The target is the MATH domain of the TNF receptor-associated factor family protein DDB_G0285149, from Dictyostelium discoideum.

Target sequence: KYSNQWVIENWMQKVIDIPNDEVTSTKRVSCPMFYFNSRKYNVSCFPNGFTPANKDYISLYLHLHEASPNINIKFSFEIVNSDPTKSIKKEKNSYFQNDKGIGWEKFAECKTINTLGEGFVVGNKLTIKFEI

Starting nanobody, numbered sequentially along its chain: EVKLVESGGGLVQPGGSLRLSCAASGGSYYVLGTGWYRQTPGKQRDLVADITSGGRINYGDSVKGRFTISRDNTKNTVYLQMNSLKPEDTAVYYCARRVLGREDGASWEKTYWGQGTQVTVSS

Predicted complex (target, then binder):
């Protein structure tokens, strides 16, 4: 199994700089590419949602590059809270193909995550753990 | 599923014009955007122009003012009008379409690519 954590710096600036409009399907925050079992991955975060209908949500996607042959992957994301019992974790088992990203359009509500003092955004950083 | 067919490439003299077409077929997915990228040997694909489903347009810096992207939704076709062509525009031009699919509580994004069309600008 592979697990890692991704600390997104300057989180509130990214919320401001990556607005939800129709151009934003190309505007995202991405973790660096990584390899696991000879396959290339990364994770994308849309601070204000992936499509216009998702404007009040944070979207998270796992991307598989160079996926030949196609593969089922059980994976999870967790938006970390300073109180671990409040962290938001979701997992999924999905069938991946080359250049395919799978995830949640509505992983977590923006209000829930971005409200100061709620324990998710700490020191202007958002931490996402992922497991594959 | 989604098939993209590029046409309109060829050989042209500096200062000339070409119009590329990208006809899409297949798939019932939500289209996020369609665009043109170009690649020379040994280089990564660079954005030339992209148009989103809502009609917003982005251009690469080197082509602003010379190239125009447009679309005809009734023909499911995206066009790239290339004017004032220069030798450095020589490349293989690829059409790319980004789509969204949805399943029980999850969604996926996928990019489909055409096979590319050669554009050569030389005297």
């Amino acid at each position: 199994k592979y697990s890692n954590q991704w600390v997104i710096e300057n989180w509130m600036q990214k919320v401001i700089d990556i607005p939800n409009d129709e151009v934003t399907s190309t505007k995202r925050v991405s973790c660096p590419m990584f390899y696991f079992n000879s396959r290339k991955y990364n994770v994308s975060c849309f601070p204000n949602g992936f499509t216009p209908a998702n404007k009040d949500y944070i979207s998270l996607y796992l991307h598989l590059h160079e996926a030949s042959p196609n593969i089922n992957i059980k994976f999870s994301f967790e938006i970390v809270n300073s109180d671990p019992t409040k962290s938001i974790k979701k997992e999924k088992n999905s069938y991946f193909q080359n250049d395919k990203g799978i995830g949640w359009e509505k992983f977590a509500e923006c209000k829930t995550i971005n409200t100061l003092g709620e324990g998710f955004v700490v020191g202007n950083k958002l931490t996402i753990k992922f497991e594959i | 599923e989604v098939k993209l067919v590029e046409s309109g490439g060829g050989l042209v003299q500096p200062g000339g014009s070409l119009r590329l077409s990208c006809a899409a077929s297949g798939g019932s997915y939500y289209v996020l955007g369609t665009g043109w990228y170009r690649q020379t040997p040994g280089k990564q694909r660079d954005l030339v122009a992209d148009i989103t489903s809502g009609g917003r347009i982005n251009y690469g810096d080197s082509v602003k003012g010379r190239f125009t992207i447009s679309r005809d939704n009734t023909k499911n076709t995206v066009y790239l009008q290339m004017n004032s062509l220069k030798p450095e525009d020589t490349a293989v031009y690829y059409c790319a379409r980004r789509v969204l699919g949805r399943e029980d509580g999850a969604s996926w994004e996928k990019t489909y690519w055409g096979q590319g069309t050669q554009v050569t600008v030389s005297s």

None of these binders has been made or tested; every structure and outcome is a prediction.

The binder's L32 rests against target S25 and F50, while its E109 forms a salt bridge with target R28 and a backbone hydrogen bond with G101. Would L32K+E109N hurt binding? Yes, it's predicted to. No reliable pose emerges, but putting a charge beside the hydrophobic F50 may be costly.

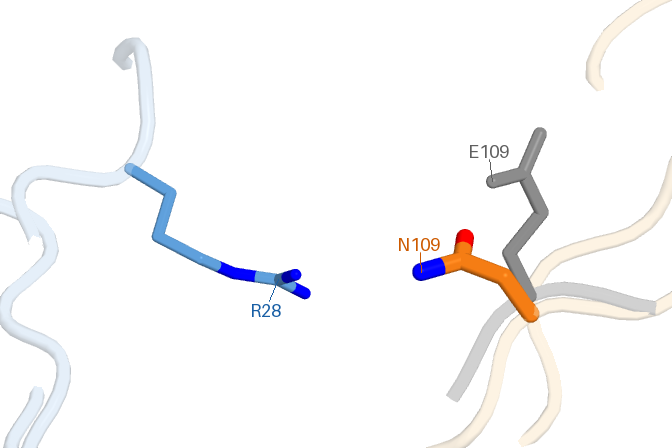
E109N near target R28, with the old binder overlaid on the new pose (old side chain gray, new orange, target blue). In every panel, a dashed line is a polar contact in that particular model; the text goes by what most predictions agree on, which may be fewer bonds.

What does L32T+R102H do, given that the binder's R102 pairs with target E105? It weakens predicted binding. The pose is again uncertain; a smaller side chain at 32 or the loss of charge at 102 could be responsible.

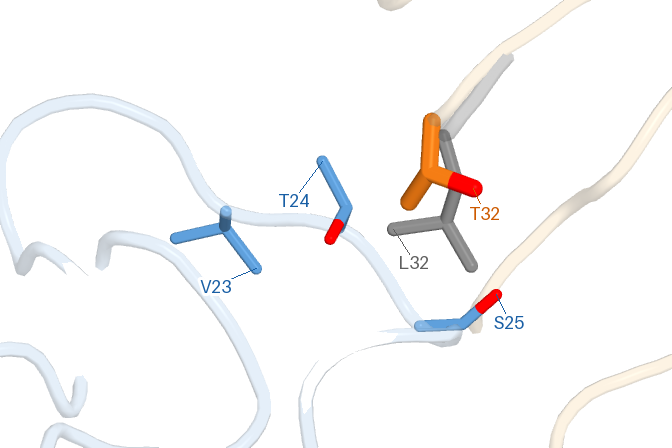
L32T near target V23, T24 and S25, with the old binder overlaid on the new pose.

Binder T52 touches target E22 and V23, and binder R98 hydrogen-bonds to target S25. Where does T52R+R98N land? On par in the prediction, so the starting nanobody remains the working design. The pose shifts, and N98 has no lasting contact, but R52 and R56 reach target T26, perhaps compensating.

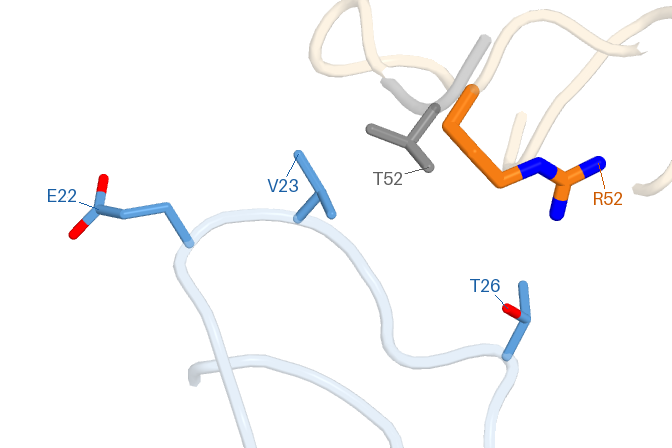
T52R with target E22, V23 and T26.

Binder D104 has no steady partner, and A106 only grazes target K92. Does D104E+A106Q leave binding intact? Yes, predicted binding is essentially untouched. Q106 gains a hydrogen bond to target S94, possibly offset by lost bonds to the target backbone at G103 and N98. E104 stays unengaged.

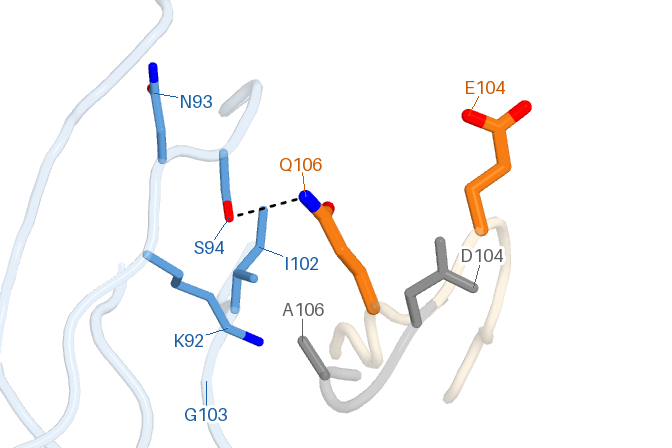
D104E+A106Q with target K92, S94 and I102.

Where does A106D+E109F stand, replacing that same alanine along with the glutamate paired with target R28? Ahead in predicted binding, and it becomes the working design. D106 forms a salt bridge with target K92, hydrogen-bonds to S94 and touches I102. F109 keeps the backbone bond to target G101 and lies against R28, F50 and Y61. An acid suits the lysine and a ring suits the aromatic patch, so either mutation could explain the gain.

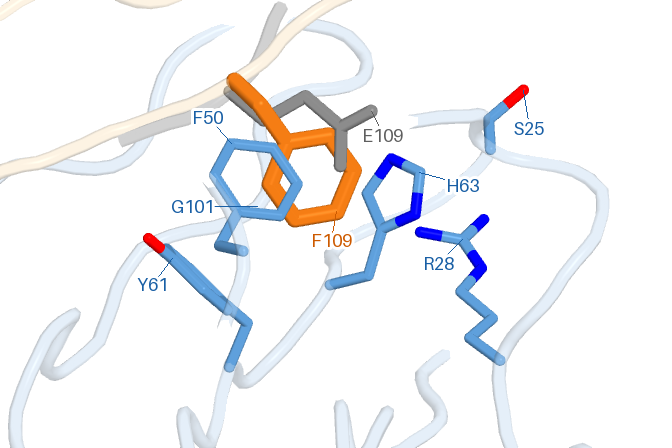
E109F with target R28, F50, Y61 and G101.

Binder Y30 makes no lasting contact, while S107 hydrogen-bonds to target Y61, E105 and G103. Would Y30E+S107Q hurt? No, it's expected to have little effect, and is not kept. E30 finds no partner. Q107 loses the G103 backbone bond but preserves the other two, which may be enough.

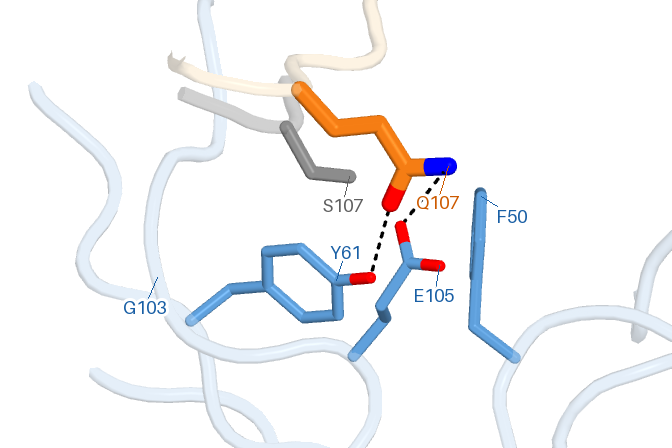
S107Q with target Y61, G103 and E105.

Binder D106 pairs with target K92, and W108 leans on target K100 and I102. What does D106S+W108Y do? Nothing notable; predicted binding holds steady, and the working design stays. S106 hydrogen-bonds to target K92 and S94, and Y108 keeps the tryptophan's partners. A neutral polar group and a smaller ring seem adequate.

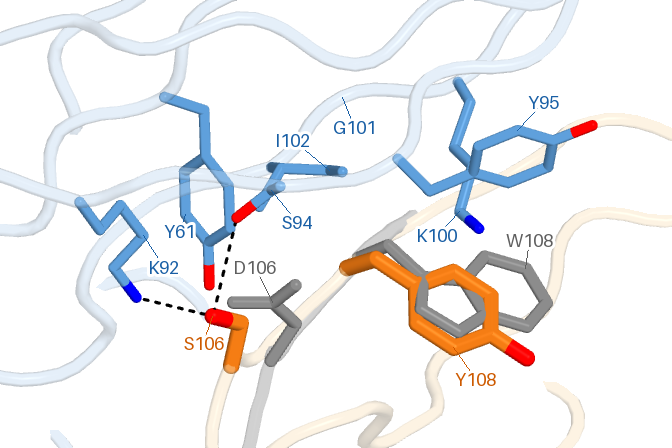
D106S+W108Y with target K92, S94, K100 and I102.

Binder D50 brushes target T24, while K110 bonds to the backbone of target N98 and lies along D99 and K100. Where does D50T+K110N land? Far below the working design in the prediction, with no dependable pose. Asparagine may lack the reach and charge that suit target D99, though D50T could also be to blame.

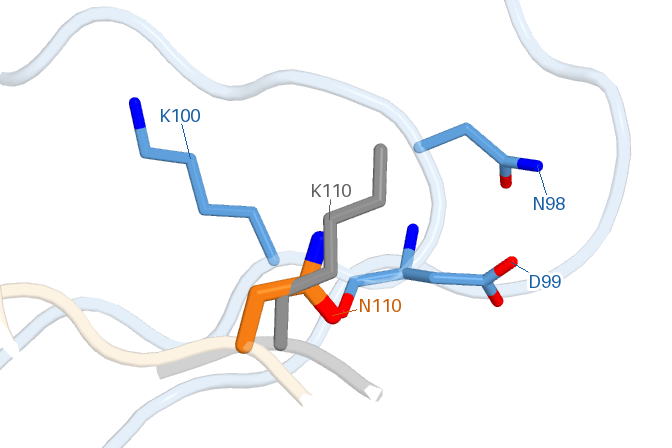
K110N with target N98, D99 and K100.

Does L32P+K110Y, which replaces that lysine and the leucine resting on target F50, leave binding intact? No, it's predicted to impair it severely, and the new contacts are uncertain. Proline may distort the binder's first loop, CDR1, and tyrosine cannot supply lysine's charge.

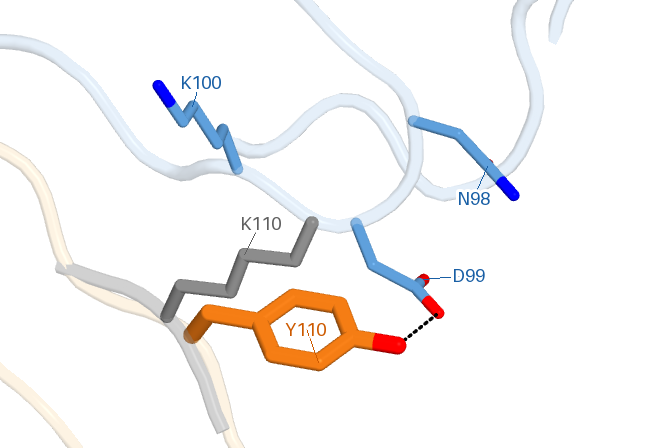
K110Y with target N98, D99 and K100.

Binder T52 now only skims target V23 and T24, while R98 bonds to the backbone of that V23 and touches T24. Where does T52L+R98L stand? It's predicted to be ahead, and both mutations carry forward. L52 settles against target E22 and T24, while L98 has no steady contact. Better packing at 52 may outweigh the lost hydrogen bond.

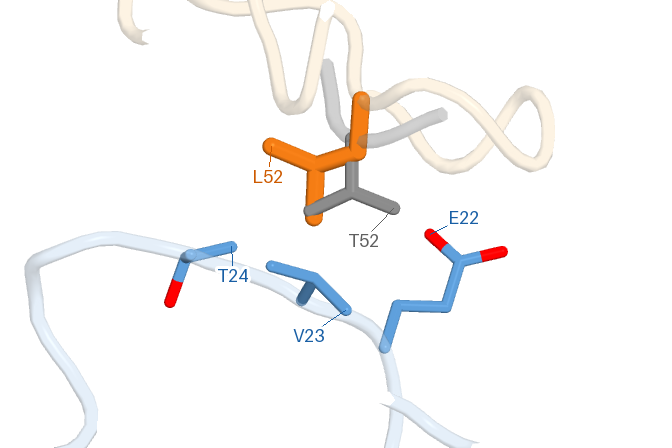
T52L with target E22, V23 and T24.

Binder Y30 and L98 lack steady partners, L100 touches target F50, and S107 bonds to target Y61, E105 and G103. Would Y30E+L98T+L100Q+S107Q hurt? No, it's actually predicted to help, and this becomes the working design. Q107 bonds to target Y61 and presses against it and E105, while E30, T98 and Q100 touch little or nothing.

The pose shifts, bringing binder Y37 to target T24 and binder L52 to target D21. Since Y30E+S107Q made little difference earlier, the gain may depend on the other mutations or the new seating.

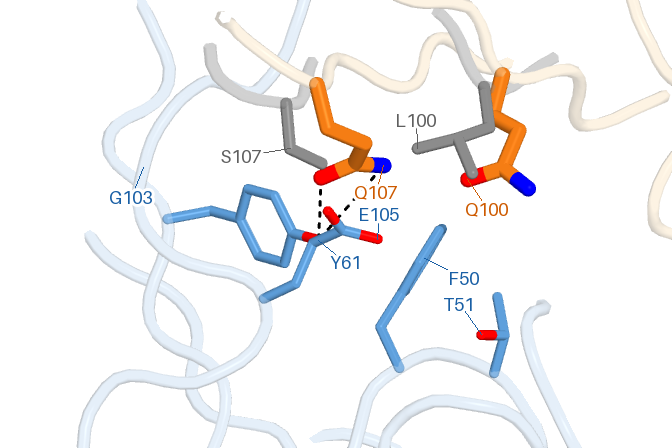
L100Q+S107Q with target F50, Y61 and E105.

Binder Q100 grazes target F50, and D106 holds target K92 and S94. What does Q100L+D106A do? It sharply weakens predicted binding. L100 also just grazes F50, while A106 loses the salt bridge and hydrogen bond. That loss is the likelier cause, since serine, tolerated earlier, could still bond to both partners.

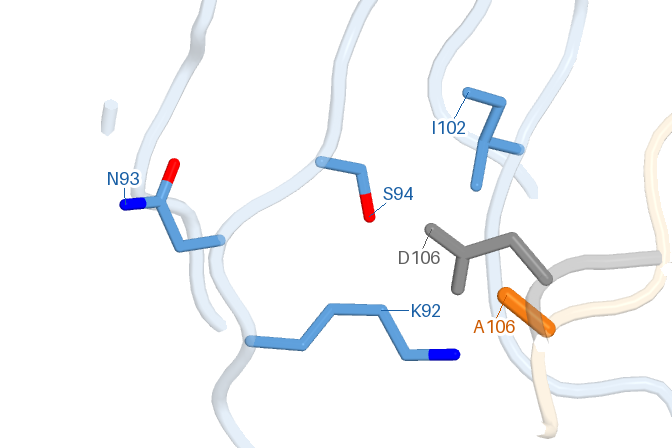
D106A with target K92, S94 and I102.

Where does D106A+K110R land, changing that aspartate and the lysine lying along target N98 to K100? Below the working design, by prediction. R110 keeps the bond to target N98 and adds a salt bridge to D99, but A106 makes only faint contact. Two losing steps now share D106A, which points to it without isolating it.

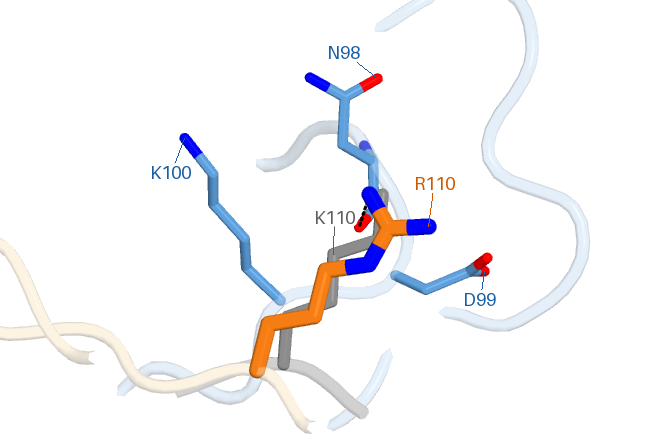
K110R with target N98, D99 and K100.

Binder T98 brushes target V23, and W108 rests on target K100. Does T98V+W108R leave binding intact? No, predicted binding falls steeply, and no trustworthy pose remains. Arginine removes the ring and may repel the target's lysine.

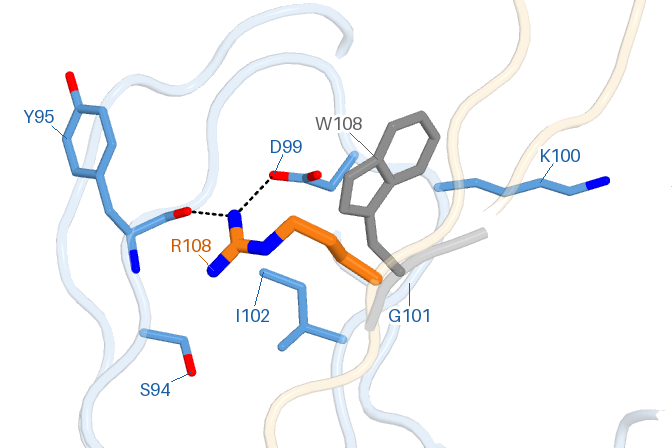
W108R with target D99, K100 and I102.

Binder R56 forms a salt bridge with target D21, while T98 hardly reaches the target. Where does R56K+T98L stand? Level in the prediction, so it is not kept. K56 preserves the bridge but sits near the like charge of target K27. L98 meets target V23 and T24 as binder Y37 loses its bond to T24, so gains and losses may cancel.

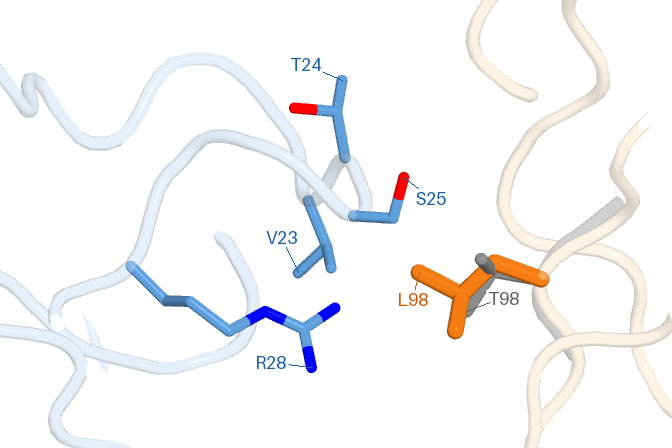
T98L with target V23 and T24.

Would Q100Y+W108S hurt, replacing the glutamine near target F50 and the tryptophan on target K100? Yes, it's predicted to hurt badly. Yet in the shifted pose, Y100 touches target F50 and bonds to Y61 and E105, and S108 touches target K100 and I102. These contacts don't explain the drop, though losing the ring at 108 may matter.

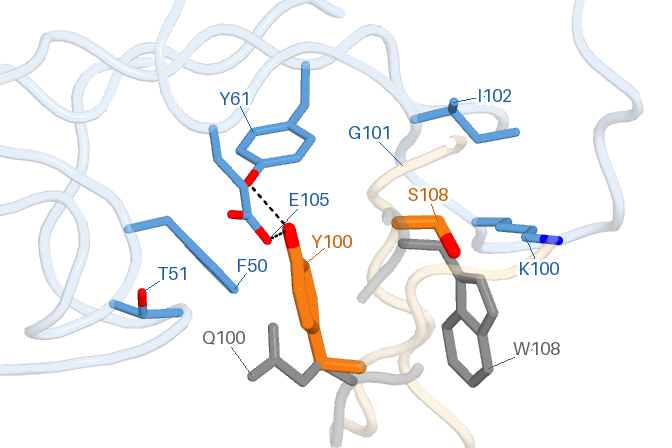
Q100Y+W108S with target F50, Y61, K100, I102 and E105.

Binder L52 touches target D21, Q107 bonds to target Y61, F109 covers the aromatic patch, and K110 bonds to target N98. What does L52H+Q107K+F109S+K110E do? It greatly weakens predicted binding and leaves the pose unresolved. Removing the ring at 109 and placing an acid near target D99 are both plausible causes.

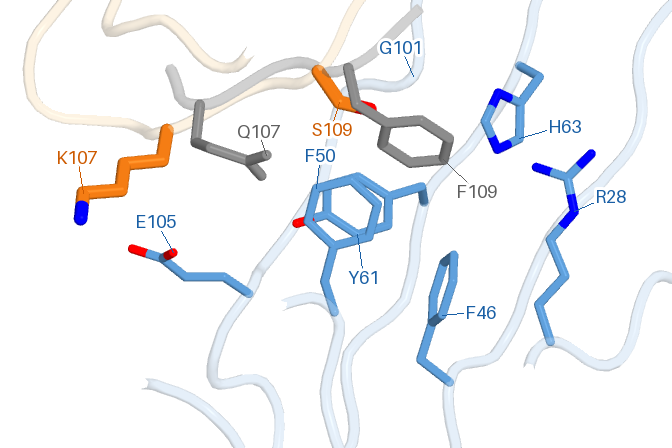
Q107K+F109S with target R28, F46, F50, Y61, H63 and E105.

The best design overall carries Y30E+T52L+R98T+L100Q+A106D+S107Q+E109F. It is predicted to bind far better than the starting nanobody, with moderate confidence in the modelled interface.

Its sequence: EVKLVESGGGLVQPGGSLRLSCAASGGSYEVLGTGWYRQTPGKQRDLVADILSGGRINYGDSVKGRFTISRDNTKNTVYLQMNSLKPEDTAVYYCARTVQGREDGDQWFKTYWGQGTQVTVSS

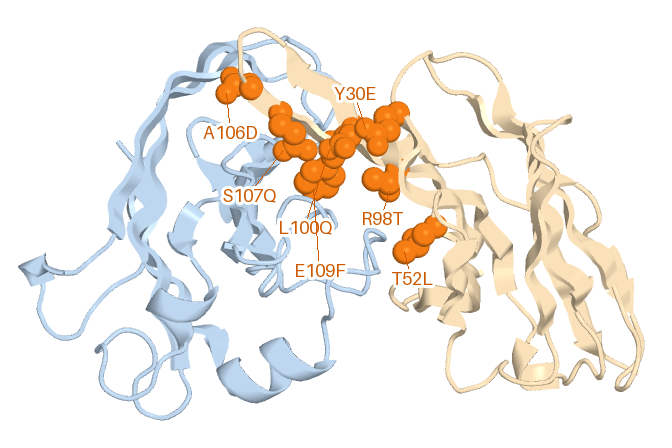
The whole complex, with the target pale blue, the binder pale orange and side chains that differ from the start as orange spheres.

The predictions favor a binder anchored by positions 106 to 110 of its CDR3 loop. Position 106 suits aspartate or serine, which can bond to target K92 and S94, and 107 suits glutamine or serine, bonding to target Y61. Aromatic rings fare best at 108, against target K100, and at 109, where phenylalanine meets target R28, F46, F50, Y61 and H63 while its backbone pairs with G101. Lysine is preferred at 110, beside target N98 and D99.

Around that core, binder R56, R102 and E103 pair with target D21, E105 and K100, respectively. Leucines at 32 and 52 add packing, and binder Y37 and D50 hydrogen-bond to target T24. Position 98 accepts varied side chains.

The predictions disfavor alanine at 106, losing either ring, and replacing the binder's L32 or K110. Every step changes several residues, so each of these preferences remains an inference.